A binder to this site on a RelE/StbE family mRNA interferase toxin, from a type II toxin-antitoxin system of the Microgenomates group, faced a chemically mixed surface. Aliphatic and aromatic side chains lay among acidic and basic ones, so covering the nonpolar groups risked stripping water from charged neighbours.

The target sequence was: MKIDFSPLCKKKLALLKTKNLALFNKTTKQLKLFQLQPDHPSLRLHKLSGKLEDTWSISITRAVRMVFYYRIVLKEKRAVFISIGTHDEVYK

The starting binder, a nanobody, was: QLQLVESGGGLVQAGGSMRLSCAASRNFDIIIMGWHRQAPGKQRELVAKILDELTKYADSVKGRFTISRDNTKNTVYLQMNSLKVEDTAVYYCAASLSFSKIDYWGQGTQVTVSS

Here is the predicted structure of the unmutated complex.
Amino acid sequence: MKIDFSPLCKKKLALLKTKNLALFNKTTKQLKLFQLQPDHPSLRLHKLSGKLEDTWSISITRAVRMVFYYRIVLKEKRAVFISIGTHDEVYK
Amino acid sequence: QLQLVESGGGLVQAGGSMRLSCAASRNFDIIIMGWHRQAPGKQRELVAKILDELTKYADSVKGRFTISRDNTKNTVYLQMNSLKVEDTAVYYCAASLSFSKIDYWGQGTQVTVSS
């Protein structure tokens, strides 16, 4: 699976690297796993419902998730990551 | 504190076009921007929203309205084409800092479509 990042997500990841390197390293590990095997059970990949019907979530840790949407460009599907946060920050 | 300022509303004949603008007063990390409308005697309803490059439209405006966002100006636009009398409403800009709710609303701008 090809991945990309929104400008906001890039900003959040840059801050995470400086403020919480352990979580940043776990984030990198889970993103690599998503690229190789997006259906891996530890990712807990699922579609978000409600007002954000076209968005999806993967797990970074038990408490932290990333949100993305799919974009298809010239028959190439890619996941564009838009945010990272705790369950409450993502779903509340 | 974020303020949203709409502009571009007014009177237009059916079949015409109009462009609404909404500027955010500060450079906040806004996840979602959008437009809602409220016609007389009706509840406020979603018209369009934009999250990065992902857009969503109400069925009643699909193919006629286009939402876009200029991050360099912190501004969202609504291009409204093939306007109908039924599009008459107060149009409100909305901004969300999270995925679950709208955090800020604009004051609203009146759009009136005459036959």

All structures and effects on binding described here were inferred by computation, not observed. Residues were numbered sequentially along each chain, without an antibody scheme. Each candidate was compared with the parent sequence, the best design up to that point, and only favourable substitutions were carried forward.

Asp29Glu, in CDR1, was predicted to be neutral. The aspartate had rested against target Leu8 and formed a salt bridge with target Lys11, whereas glutamate only grazed Leu8. A new backbone hydrogen bond between binder Ser100 and target Lys92 may have compensated.

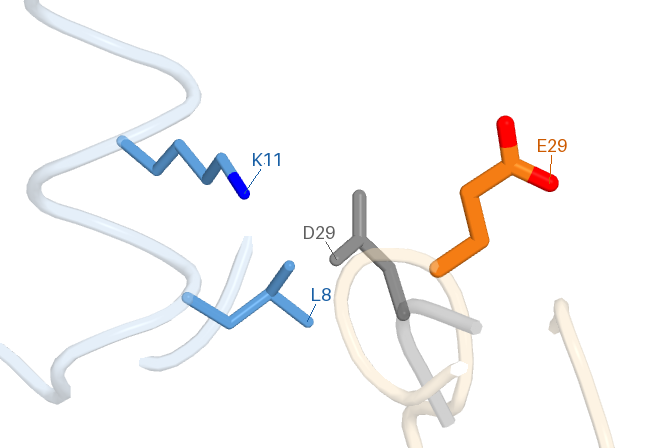
Asp29Glu, with the old side chain in gray, the new one in orange, and target Leu8 and Lys11 in blue. Each close-up shows one of several predicted models, with close polar atoms joined by dashes; the description keeps to bonds found in a majority of the models.

Asp52Gly, in CDR2, was expected to reduce affinity greatly. Aspartate had contacted target Ser6 and Tyr69 and hydrogen-bonded to the latter, but this candidate could not be placed reliably. Removing the side chain presumably forfeited that support.

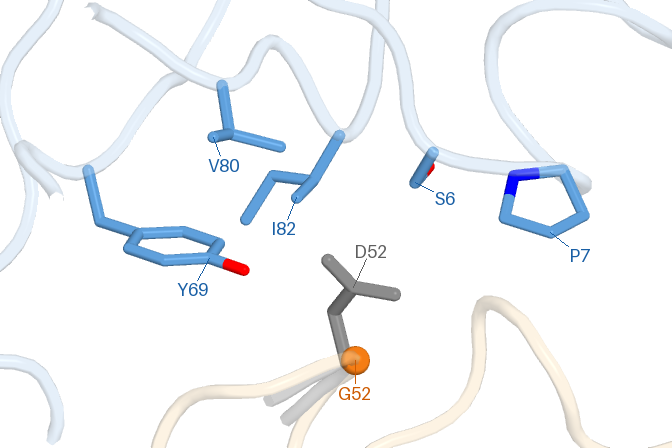
Asp52Gly laid onto the earlier pose, near target Ser6 and Tyr69.

Asp52Tyr left predicted binding essentially unchanged. Tyrosine lost the hydrogen bond but kept contact with target Ser6 and Tyr69 and reached Ile82, while binder Glu53 also met target Tyr69. Added packing plausibly offset the polar loss, and aspartate was retained.

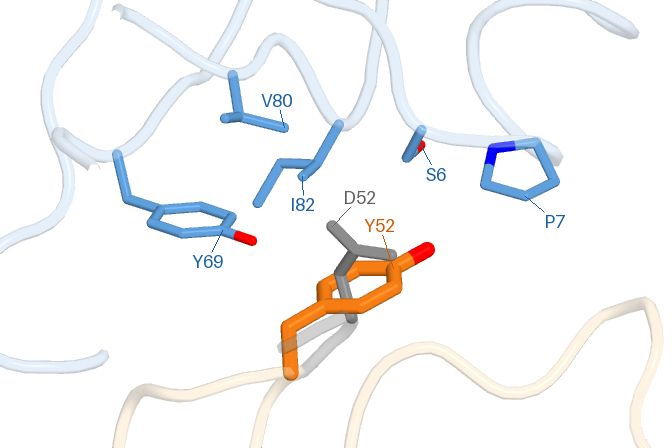
Asp52Tyr with target Ser6, Tyr69 and Ile82.

Ile32Val, in CDR1, was predicted to be neutral. Both side chains merely brushed target Leu52, so shortening the residue apparently cost little in this background.

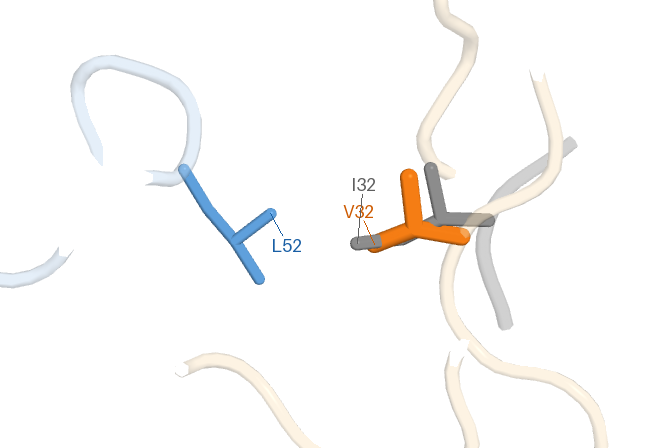
Ile32Val beside target Leu52.

Glu53Asp, in CDR2, was predicted to impair binding. Glutamate had formed a salt bridge with target Arg71, and the aspartate candidate had no dependable pose. Because charge was conserved, the shorter side chain was the likelier cause.

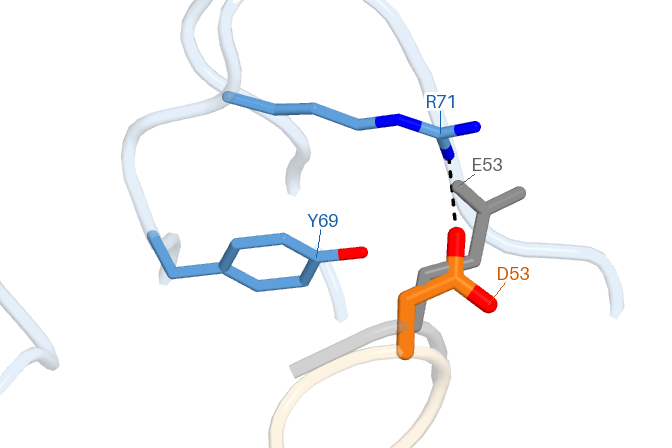
Glu53Asp with target Tyr69 and Arg71.

Leu51Met, also in CDR2, was expected to enhance affinity. Leucine had lain against target Leu52, Tyr69 and Ile82; methionine kept the latter two, both strand residues, and exchanged Leu52 for Glu53 and Thr55 in the same target loop. Binder Lys49 moved its hydrogen bond from the backbone of target Lys51 to that of Leu52 and gained a salt bridge with target Glu53. Binder Ser98 also bonded to the backbone of target Lys92, although some packing on target Asp54 and Ser83 was lost. The flexible, unbranched methionine may have let the loop seat better, and this candidate became the parent sequence.

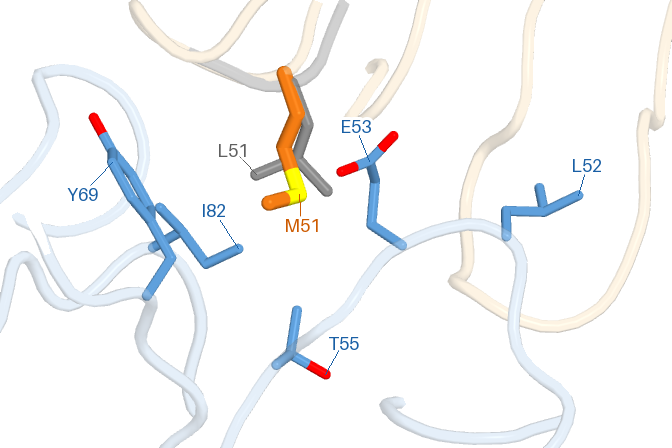
Leu51Met among target Leu52, Glu53, Thr55, Tyr69 and Ile82.

With Ser96Lys, in CDR3, the modelled interface deteriorated. Serine had scarcely reached target Leu52, whereas lysine met target Thr55 and hydrogen-bonded to the backbone of Leu48 and Ser49. However, the binder shifted: its Asp29 left target Leu8 and Lys11 for Lys12 and Ser83, and its Met51 lost target Thr55. The new bonds seemingly did not repay this displacement.

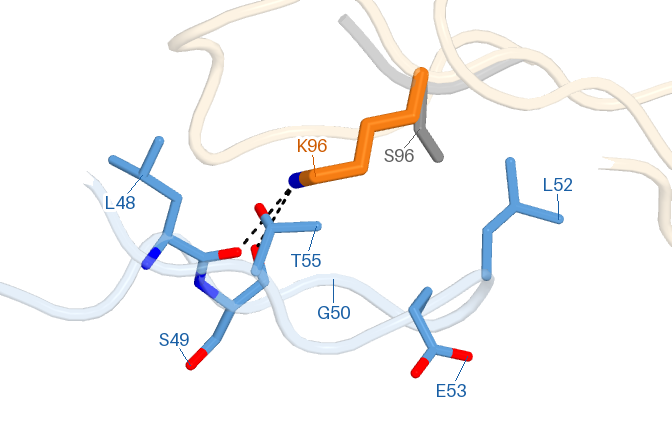
Ser96Lys with target Leu48, Ser49 and Thr55, the old binder laid onto the new pose.

Glu53Arg was predicted to boost binding. The salt bridge with target Arg71 gave way to a close approach of positive charges, while the backbone of the new arginine hydrogen-bonded to target Tyr69. That bond may have contributed, but the contacts did not fully explain the gain. Together with the aspartate result, this suggested that length mattered more than charge. Arg53 was carried forward.

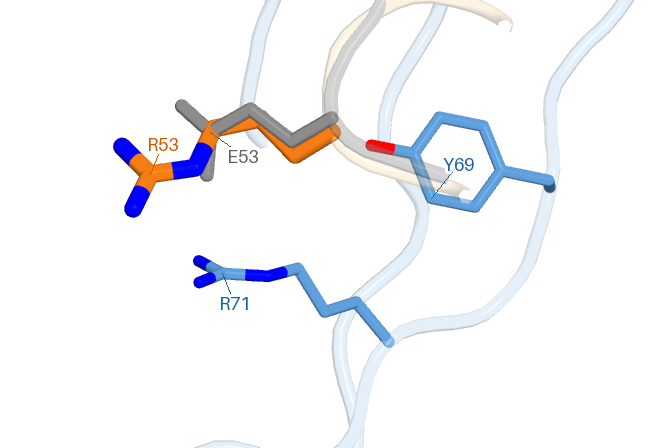
Glu53Arg with target Tyr69 and Arg71.

Asp52Met was predicted to be strongly deleterious. No trustworthy pose emerged to show what replaced the contacts with target Ser6 and Tyr69. Methionine offered neither the carboxylate of aspartate nor the ring of tyrosine, which may have been alternative ways of engaging this patch.

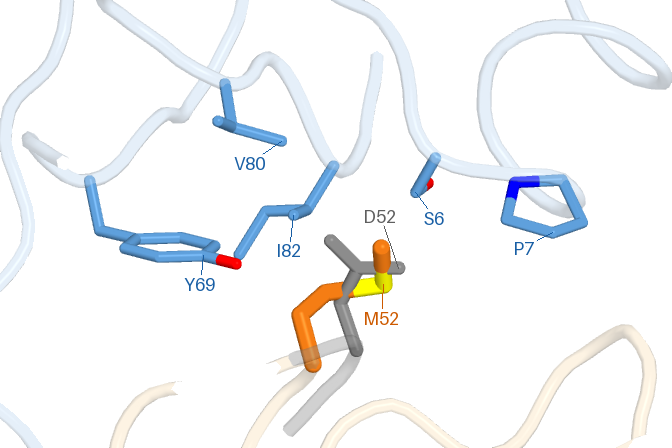
Asp52Met near target Ser6, Pro7 and Tyr69.

Leu54Arg, in CDR2, was expected to leave affinity about the same. Leucine had packed against target Glu53 and Tyr69. Arginine kept Tyr69, formed a salt bridge with Glu53 and hydrogen-bonded to the backbone of target Asp54. The cost of desolvating these groups perhaps cancelled the benefit, and leucine stayed.

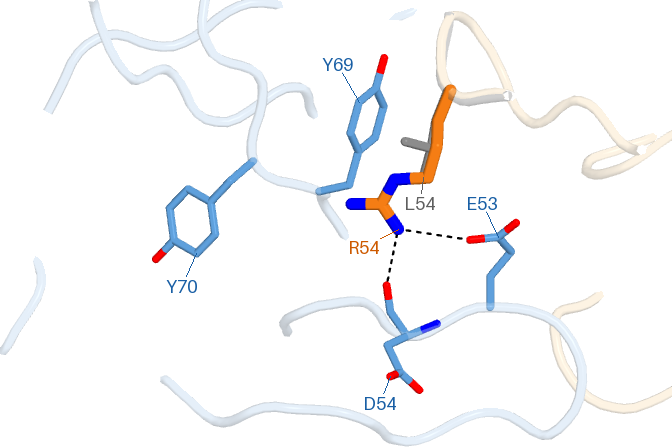
Leu54Arg with target Glu53, Asp54 and Tyr69.

With Phe99Val, in CDR3, the modelled interface improved. Phenylalanine had contacted target Thr55, Val67, Ile82 and Val90, with main-chain hydrogen bonds to Lys51 and Leu52. Valine kept only the bond to Leu52 and rested against Lys51, while binder Ser100 gained a hydrogen bond to target Lys51 and binder Lys49 packed against target Glu53. The smaller residue may have allowed a better fit along the target loop, outweighing the lost nonpolar contact. Val99 entered the parent sequence.

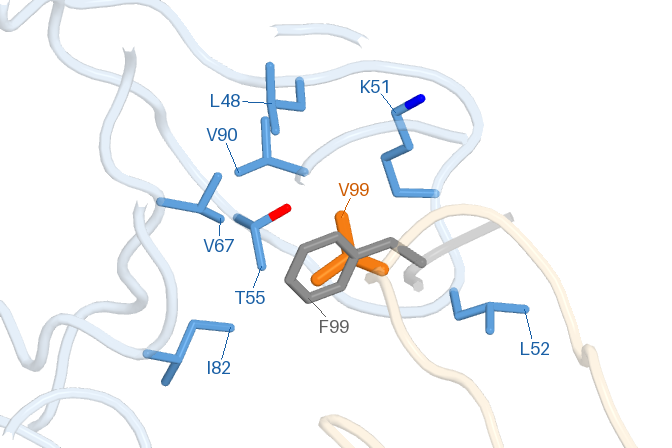
Phe99Val among target Lys51, Leu52, Val67, Ile82 and Val90.

Ile32Val, applied to this parent sequence, was predicted to diminish binding sharply. Isoleucine now packed against target Leu52, as did valine, but binder Lys49 lost its bond to the Leu52 backbone, and both it and binder Met51 lost packing on target Glu53. CDR3 gained contacts with target Val90, Tyr91 and Lys92. The once dispensable methyl group had apparently come to support the arrangement around the loop.

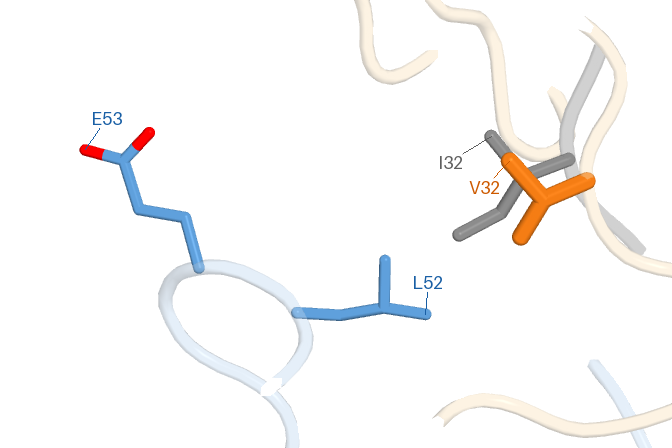
Ile32Val with target Leu52 and Glu53.

Met51Val was expected to reduce affinity markedly. Valine touched target Leu52 and Ile82 but gave up Glu53, Thr55 and Tyr69, and binder Lys49 lost its salt bridge and returned to the backbone of target Lys51. Like leucine, this branched residue seemed to lack the reach of methionine.

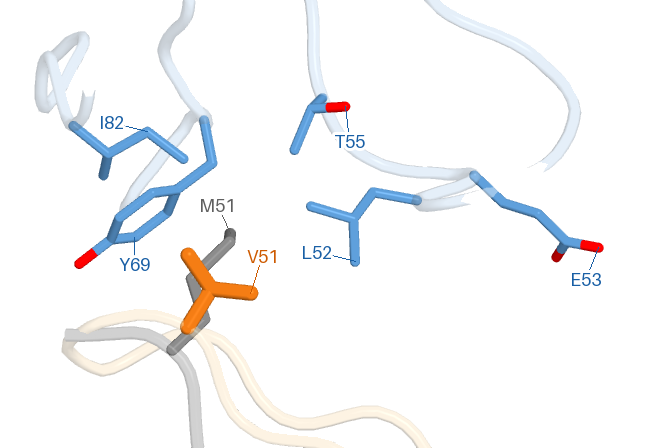
Met51Val among target Leu52, Glu53, Thr55, Tyr69 and Ile82.

Ile102Arg, in CDR3, was predicted to be deleterious. Isoleucine had only skimmed target Leu52, and arginine found no stable partner. The pose shifted, with binder Ile32 and Lys49 moving from target Leu52 to Lys51, so the harm was probably indirect.

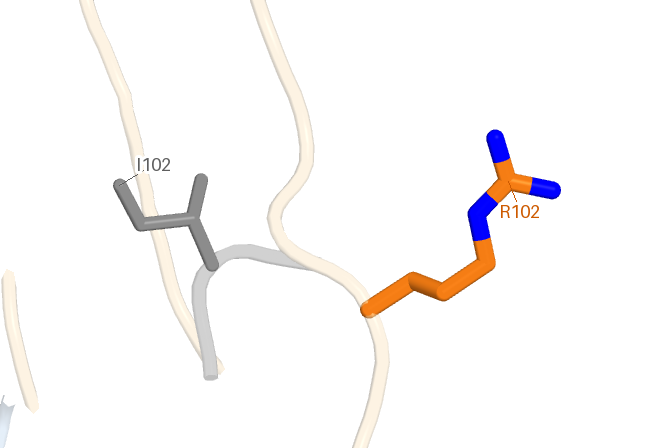
Ile102Arg, with the old binder laid onto the new pose and no target residue near enough to draw.

Asp52Trp was predicted to impair binding. Tryptophan lay against target Ser6 and Pro7 but lost both the packing and the hydrogen bond with Tyr69, and binder Met51 lost target Thr55. Since tyrosine had been tolerated earlier while retaining Tyr69, contact with that target ring appeared important.

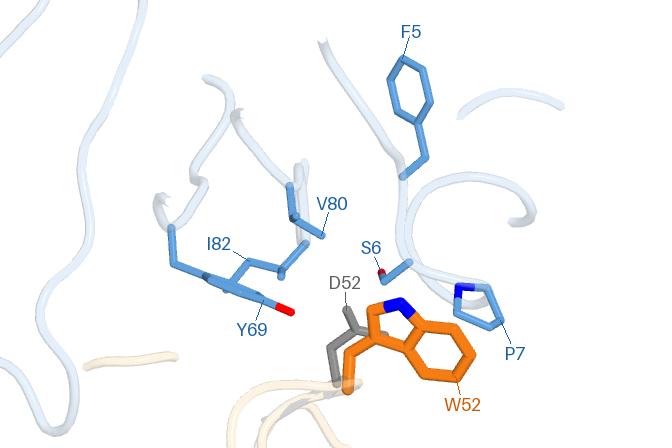
Asp52Trp near target Ser6, Pro7 and Tyr69.

With Leu54Tyr, the modelled interface deteriorated. Both residues packed against target Glu53 and Tyr69, so the contacts left the difference unexplained.

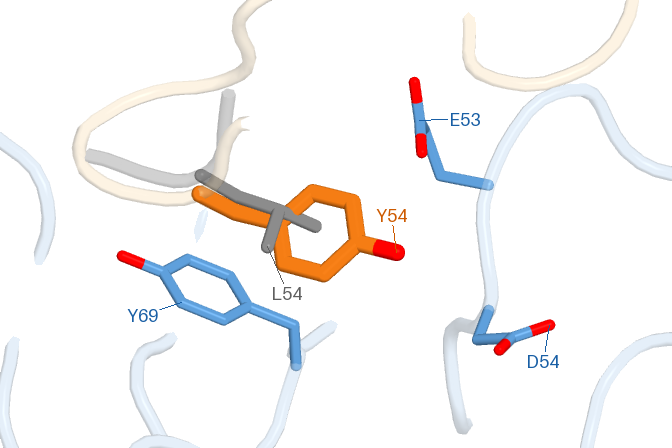
Leu54Tyr with target Glu53, Asp54 and Tyr69.

Ser98Ala, in CDR3, was predicted to diminish binding. Serine had made only glancing contacts with target Leu52 and the C-terminal residues, whereas alanine settled against target Val90, Tyr91 and Lys92, and binder Val99 and Ser100 gained main-chain bonds to that segment. Meanwhile, binder Lys56 lost its salt bridge with target Glu53, and Ser100 its bond to target Lys51. Contact with the terminus appeared a poor exchange for contact with the loop.

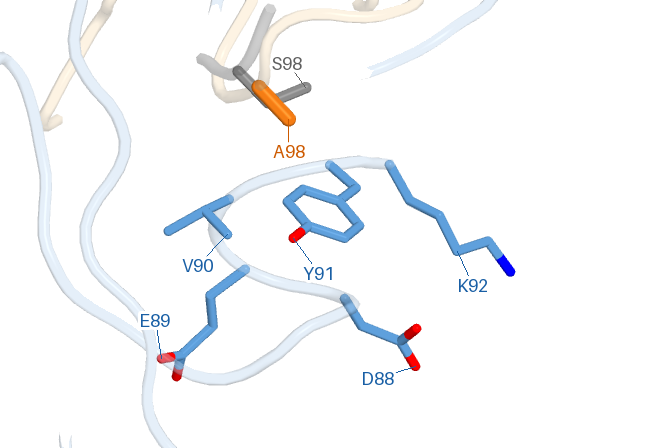
Ser98Ala with target Val90, Tyr91 and Lys92.

The best design overall combined Leu51Met, Glu53Arg and Phe99Val. Its interface was modelled with confidence, and it was predicted to bind far better than the starting nanobody.

Its sequence was: QLQLVESGGGLVQAGGSMRLSCAASRNFDIIIMGWHRQAPGKQRELVAKIMDRLTKYADSVKGRFTISRDNTKNTVYLQMNSLKVEDTAVYYCAASLSVSKIDYWGQGTQVTVSS

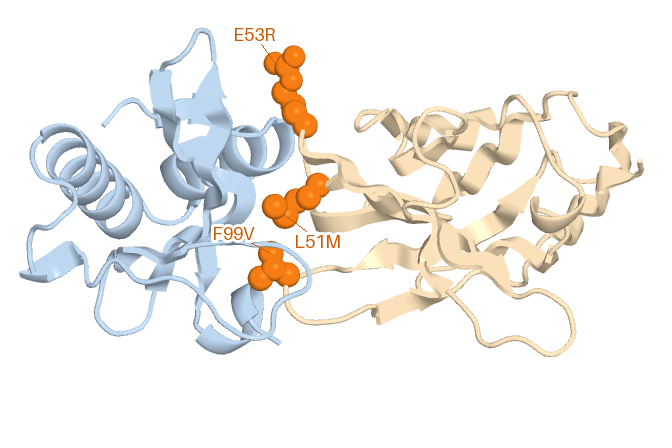
The final complex, with the target in pale blue, the binder in pale orange and the substituted side chains as orange spheres.

Taken together, the predictions favoured a binder that held both the target loop from Lys51 to Thr55 and the strand surface around Tyr69 and Ile82. CDR2 carried most of this interface, with a long, flexible methionine at 51 spanning both regions, aspartate at 52 engaging target Tyr69, and Lys49 and Lys56 pairing with target Glu53. Binder position 53 was best served by arginine despite the nearby positive charge, and 54 by leucine or arginine. Elsewhere in the binder, the models favoured isoleucine at 32, serine at 98 and a compact valine at 99, with Asp29 and Ser100 adding polar contacts.

The predictions disfavoured shortened side chains at binder positions 51 and 53, and at 32 once it packed against the loop. They also argued against glycine, methionine or tryptophan at 52, tyrosine at 54, and long basic residues at 96 or 102, which shifted the pose. Additional contacts elsewhere were not expected to help when they loosened the hold on the target loop.